# Designing a minibinder against a radical SAM domain protein

The surface that this binder covers is a patch of strands and neighbouring loops, with short helical stretches alongside. It offers hydrophobic side chains, exposed backbone groups and several acidic residues. It belongs to a radical SAM domain protein from Micrococcales, and the sequence shown may be a single domain.

Target sequence: MTSSSSTPAGVQVIVQAADGRVLLQLRDDKPEIPYPNTWCIPGGMREDGESPLDCAVRELEEEMGLRVPPSRLRLVEARTRSYGHETTYAVELDVDPATIDLTEGQAVALFTAVEIAGMSLGYEDDDVLAAFFARG

Starting binder, 82 residues: SLPYDKMRSLYASHRRALRRRGAELSEEEVGERFFRMLARAGMLTPEEADEIVRRLREDPEGLDALLDEVFERKAAERAAAQ

In silico complex, binder last:
Amino acid sequence: MTSSSSTPAGVQVIVQAADGRVLLQLRDDKPEIPYPNTWCIPGGMREDGESPLDCAVRELEEEMGLRVPPSRLRLVEARTRSYGHETTYAVELDVDPATIDLTEGQAVALFTAVEIAGMSLGYEDDDVLAAFFARG
Amino acid sequence: SLPYDKMRSLYASHRRALRRRGAELSEEEVGERFFRMLARAGMLTPEEADEIVRRLREDPEGLDALLDEVFERKAAERAAAQ
Repeated sequence: MTSSSSTPAGVQVIVQAADGRVLLQLRDDKPEIPYPNTWCIPGGMREDGESPLDCAVRELEEEMGLRVPPSRLRLVEARTRSYGHETTYAVELDVDPATIDLTEGQAVALFTAVEIAGMSLGYEDDDVLAAFFARG
Repeated sequence: SLPYDKMRSLYASHRRALRRRGAELSEEEVGERFFRMLARAGMLTPEEADEIVRRLREDPEGLDALLDEVFERKAAERAAAQ
């Protein structure tokens, strides 16, 4: 991924099923990546000239084969975290994790808010999801 | 029931990811990787994973039953901690 920004910029997409569970991705167990072998919100880095929204749509399709129109994504937050700037979107979409063709990561699964409260997530995602569930 | 769906879905996702990367693994080997992955991710203790993998090696046809057993146990543990 190529970036022309002086500040690295990433995007995340909270994919939430109708029953309230959210999709998380287990990162590869590689020592050279951040947060190896850790559950996180799906996402990726913006390419040169790419808006955060376009990036979110692209990453869902490229990493998971999920084709989601930009109009279905709603902005949750955009702020600088300890590791860089992150824009987080949400979409309500029923997915079957067993059918997703991951191009990166070890697995995906749907988790309830209660399950997530007992987990340690990457990228400060547990803070993001706690706020997300609190708003309903 | 709810417990088997979640564990089976997670297993299927991991299996699909391994197959996409060109893995020529037997179903038993996929199962072993799955349970070890769960241990590394903190969803099983190392001792639990070692026991389950030993049982799988002794009875490879028992993978489906092991998946259900592990999920039911962990779901019960989380419910009891509420």

All structures and binding outcomes here are computed predictions, not measurements. The starting binder meets the target mainly through helix 1, with further contacts from helix 2 and a loop. Each variant makes one change to the best design so far and is compared with it.

## K6->L

With K6->L in binder helix 1, predicted affinity increases, and the change is kept. The lysine forms a salt bridge with target E115 and a hydrogen bond to the backbone of target L110. Leucine gives these up and rests against target F111, suggesting that hydrophobic contact is worth more here than the polar links.

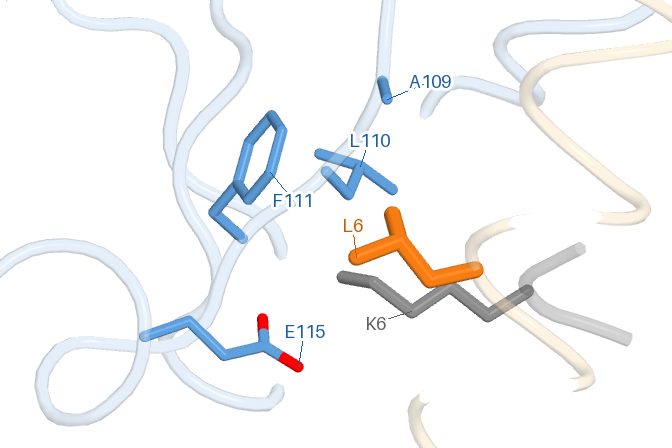
K6->L, with the old side chain in gray, the new one in orange, and target A109, L110, F111 and E115 in blue. In every panel, a dashed line is a polar contact in that particular model; the text goes by what most predictions agree on, which may be fewer bonds.

## A17->Y

The A17->Y variant ranks far lower and is discarded. This helix 1 alanine only grazes target L102, G105 and Q106. Tyrosine may be too large for the space, but the variant has no reliable modelled placement in which to check this.

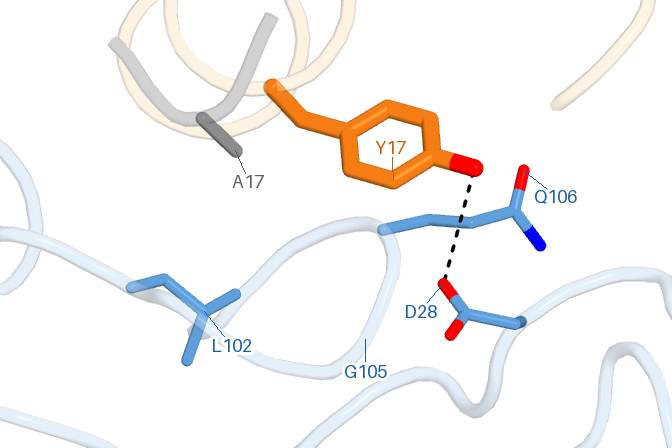
A17->Y beside target D28, L102, G105 and Q106.

## H14->F

H14->F in helix 1 is predicted to be helpful and is carried forward. Histidine hydrogen-bonds to the backbone of target Q106, whereas phenylalanine lies against that residue. Binder M37 also loses contact with Q106, and binder R40 loses its backbone hydrogen bond to target N37. The ring's packing may offset these losses.

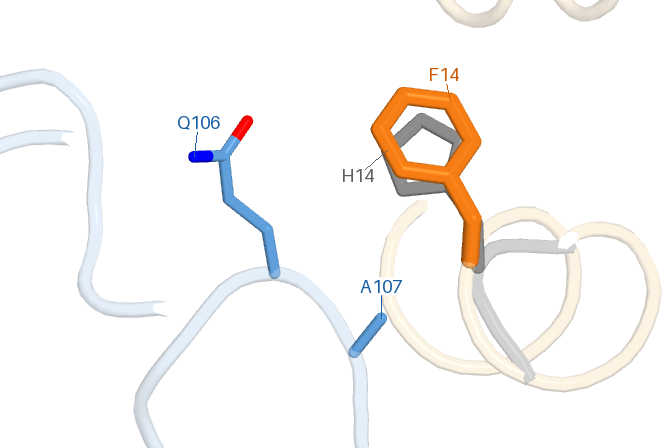
H14->F beside target Q106 and A107.

## S13->M

Predicted binding is greatly reduced by S13->M, so serine stays. From helix 1, it fits against target A107 and V108 and hydrogen-bonds to the V108 backbone. The variant cannot be placed with confidence; methionine lacks the hydroxyl and is probably too long to sit so near the strand.

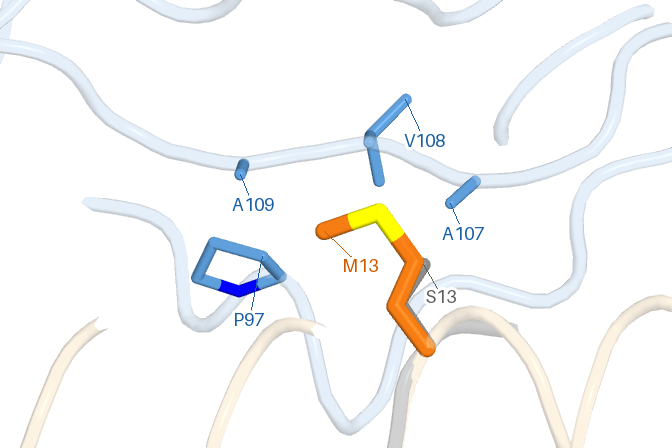
S13->M laid onto the earlier design's pose, with target P97, A107, V108 and A109.

## F14->L

F14->L sharply decreases predicted affinity and is not kept. It removes the ring that lies against target Q106, and no dependable bound arrangement emerges. Since leucine is also nonpolar, hydrophobicity alone seems insufficient here.

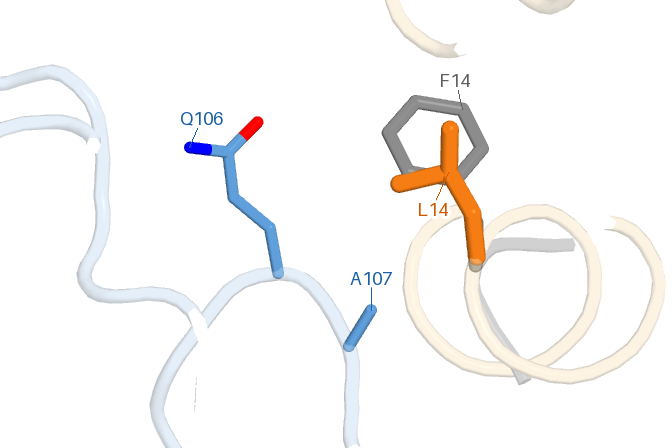
F14->L beside target Q106 and A107.

## R16->Y

R16->Y in helix 1 is predicted to be very harmful, and arginine remains. It contacts target T99 and forms a salt bridge with target D101. Tyrosine instead touches and hydrogen-bonds to D101, while binder R20 gains a salt bridge to that aspartate. This arrangement apparently cannot substitute for arginine at position 16.

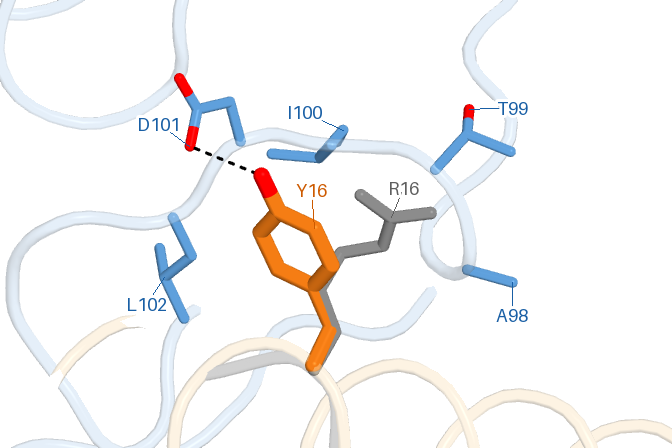
R16->Y with target A98, T99, I100, D101 and L102.

## F71->Y

F71->Y in helix 4 ranks higher and becomes the best design so far. Neither side chain makes a lasting contact with the target. Elsewhere, binder Y4 gains contact with target R21 and L110, including a hydrogen bond to the L110 backbone, while binder A17 loses contact with target L102. The benefit may be indirect, perhaps through a shift in how the binder sits.

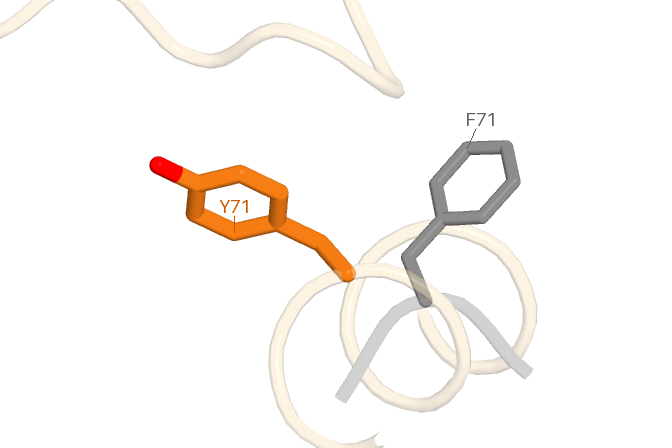
F71->Y, with no target residue near enough to be drawn.

## L6->S

Predicted affinity decreases steeply with L6->S, so leucine is retained. Serine loses the contact with target F111 and finds no stable replacement. Binder Y4 also loses its hydrogen bond to target L110, and binder L10 its contact with target A109. Leucine may therefore help seat its neighbours.

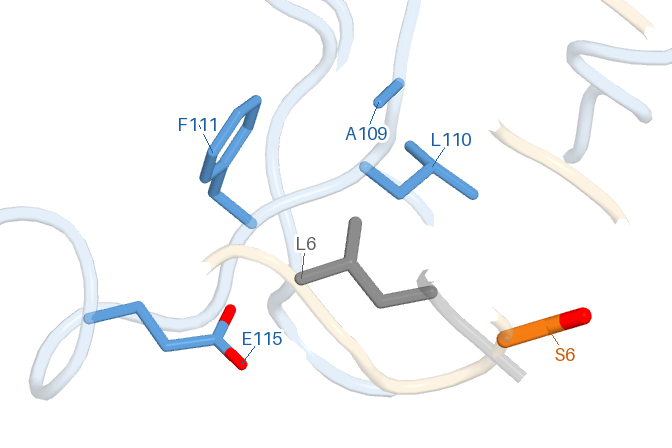
L6->S with target A109, L110, F111 and E115.

## F14->L with Y71 present

Repeated in the design carrying Y71, F14->L again ranks far lower and is dropped. Without the ring against target Q106, the binder's placement is once more uncertain. Whatever Y71 contributes does not make up for this change.

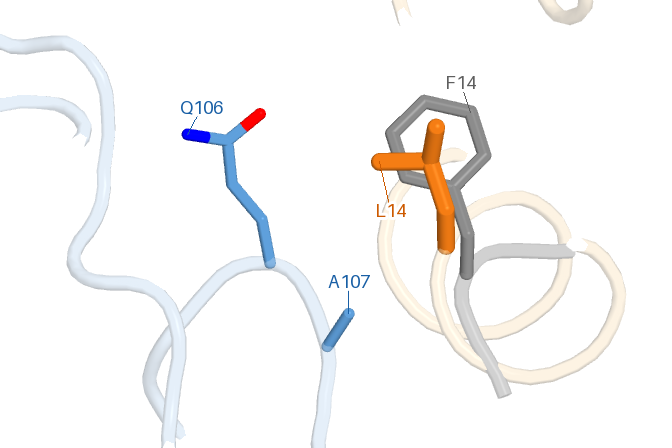
F14->L shown with target Q106 and A107.

## F14->H

F14->H leaves predicted binding essentially unchanged, and phenylalanine stays. Histidine restores the hydrogen bond to the target Q106 backbone. Binder M37 regains contact with Q106 and binder A41 meets target L26, while binder R40 loses its backbone hydrogen bond to target N37, a bond present again in the best design so far. Phenylalanine's earlier advantage thus seems to depend on context.

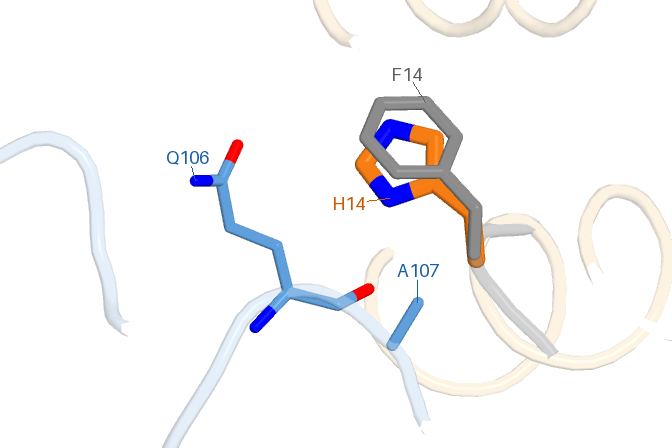
F14->H beside target Q106 and A107.

## F14->V

With F14->V, predicted binding is strongly reduced, and the change is rejected. No trustworthy complex is modelled. Valine is short, branched and less favorable in helices, and it probably cannot reproduce the ring's contact with target Q106.

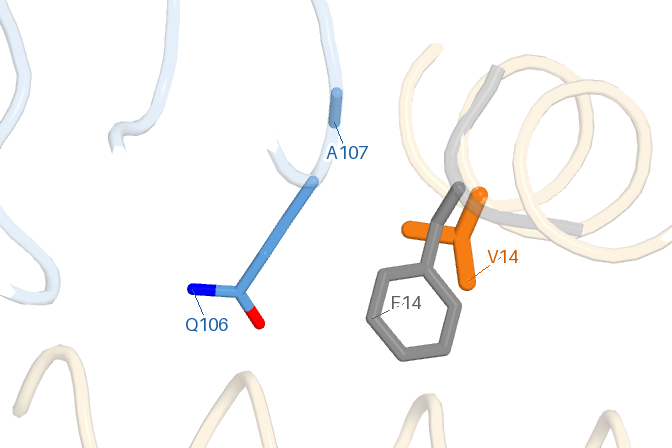
F14->V beside target Q106 and A107.

## Y4->R

Y4->R, in the loop before helix 1, is predicted to be harmless but brings no gain and is not kept. Tyrosine contacts target R21, P97 and L110 and hydrogen-bonds to the L110 backbone; arginine merely brushes target R21. Binder L2 picks up contacts with target D94, V95 and D96, which may compensate.

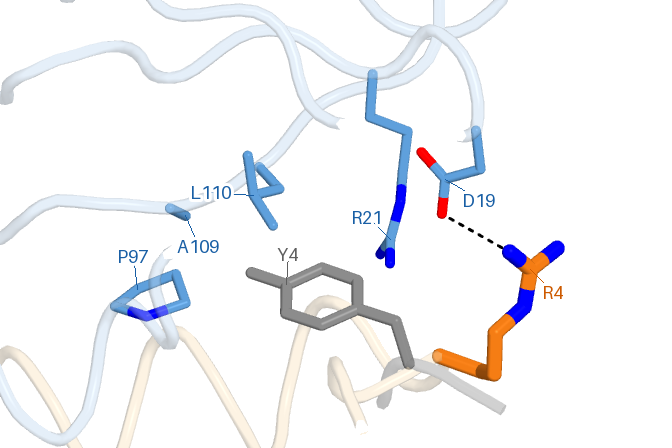
Y4->R with target D19, R21, P97, A109 and L110.

## L10->E

L10->E in helix 1 causes a large decrease in predicted affinity and is discarded. Leucine nestles against target W39 and A109. The variant's binding geometry is unresolved, but burying a negative charge against these nonpolar groups is likely to be costly.

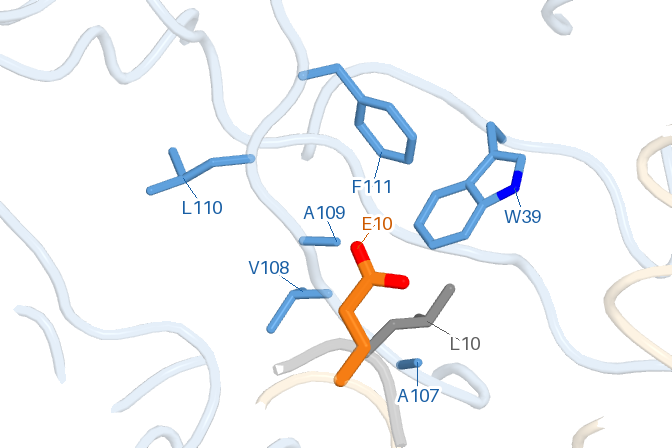
L10->E laid onto the earlier design's pose, with target W39 and A107 through F111.

## S9->T

The S9->T variant ranks about the same, so serine remains. This helix 1 residue lightly touches target P97 and A98, and threonine just reaches A98. With so little contact, an extra methyl group probably matters little.

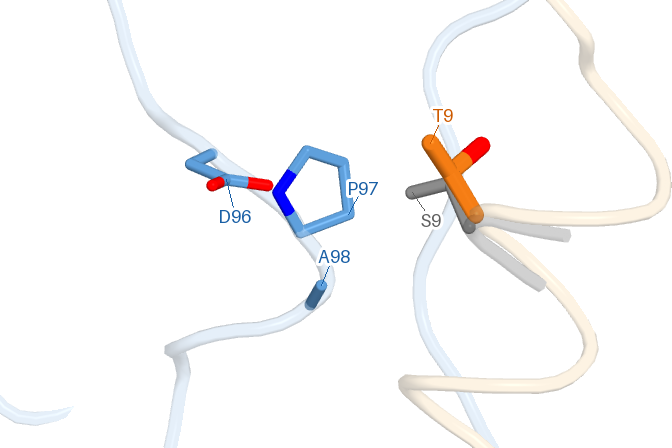
S9->T near target D96, P97 and A98.

## R40->S

Predicted affinity holds roughly steady with R40->S in helix 2, and the change is not adopted. The salt bridge to target D29 disappears, while the binder's backbone hydrogen bond to target N37 survives. This salt bridge appears dispensable.

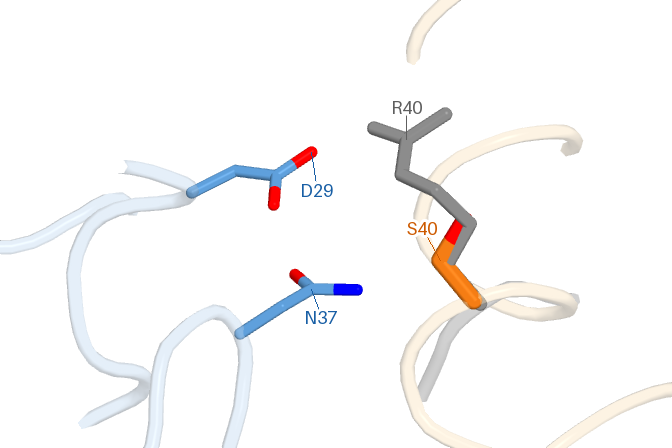
R40->S with target D29 and N37.

## L6->Q

L6->Q is predicted to be very harmful, and leucine stays. Glutamine gives up target F111 and only skims target R21 and E115. Binder Y4 also loses its contacts with target R21 and L110, including the hydrogen bond. As with lysine and serine, a polar side chain seems a poorer match for this spot.

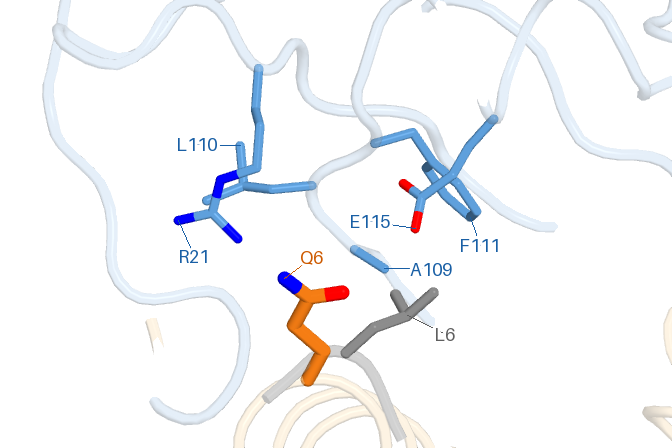
L6->Q with target R21, A109, L110, F111 and E115.

## F14->Y

After F14->Y, predicted binding is about unchanged, and phenylalanine is retained. Tyrosine lies against target Q106 as phenylalanine does, suggesting that the ring provides the useful contact and the hydroxyl is simply tolerated.

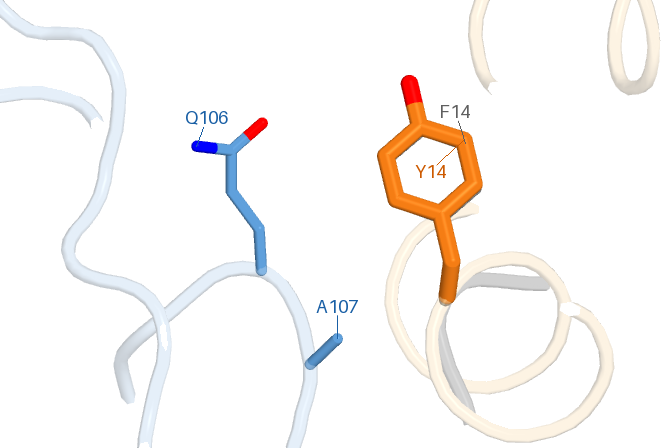
F14->Y beside target Q106 and A107.

## The final design: K6->L, H14->F and F71->Y

The best design overall combines K6->L, H14->F and F71->Y. It ranks far higher than the start, and its interface is predicted with confidence.

Final sequence: SLPYDLMRSLYASFRRALRRRGAELSEEEVGERFFRMLARAGMLTPEEADEIVRRLREDPEGLDALLDEVYERKAAERAAAQ

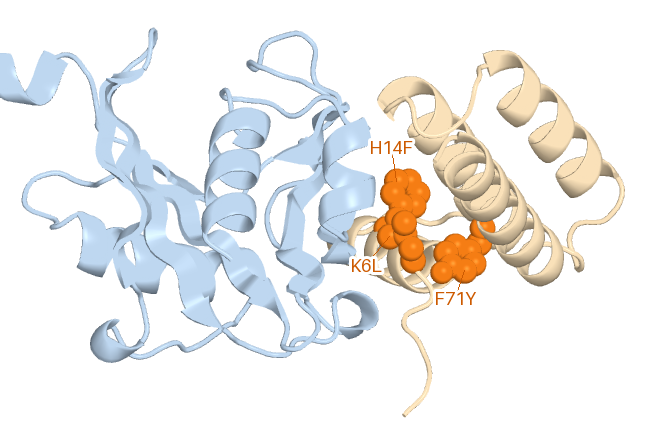
The whole final complex, with the target in pale blue, the binder in pale orange, and side chains that differ from the start as orange spheres.

## What this target wants from a binder

The predictions favor an interface carried by binder helix 1. Positions 6 and 10 suit hydrophobic side chains, with L6 against target F111 and L10 against target W39 and A109. Position 14 favors a flat aromatic ring against target Q106, whether phenylalanine, tyrosine or histidine. Small residues are preferred at 13, where serine hydrogen-bonds to the target V108 backbone, and at 17. Arginine is favored at 16, paired with target D101.

Around this core, binder R21 and R78 form modelled salt bridges with target D28 and E115, and binder M37 and M43 cover target L26 and W39, although no variant tests these positions. Binder positions 4, 9 and 40 tolerate the changes tried, and tyrosine is favored over phenylalanine at 71 despite lacking a stable target contact.

The predictions argue against polar side chains at 6, a negative charge at 10, bulky residues at 13 or 17, branched aliphatic residues at 14, and trading the arginine at 16 for tyrosine.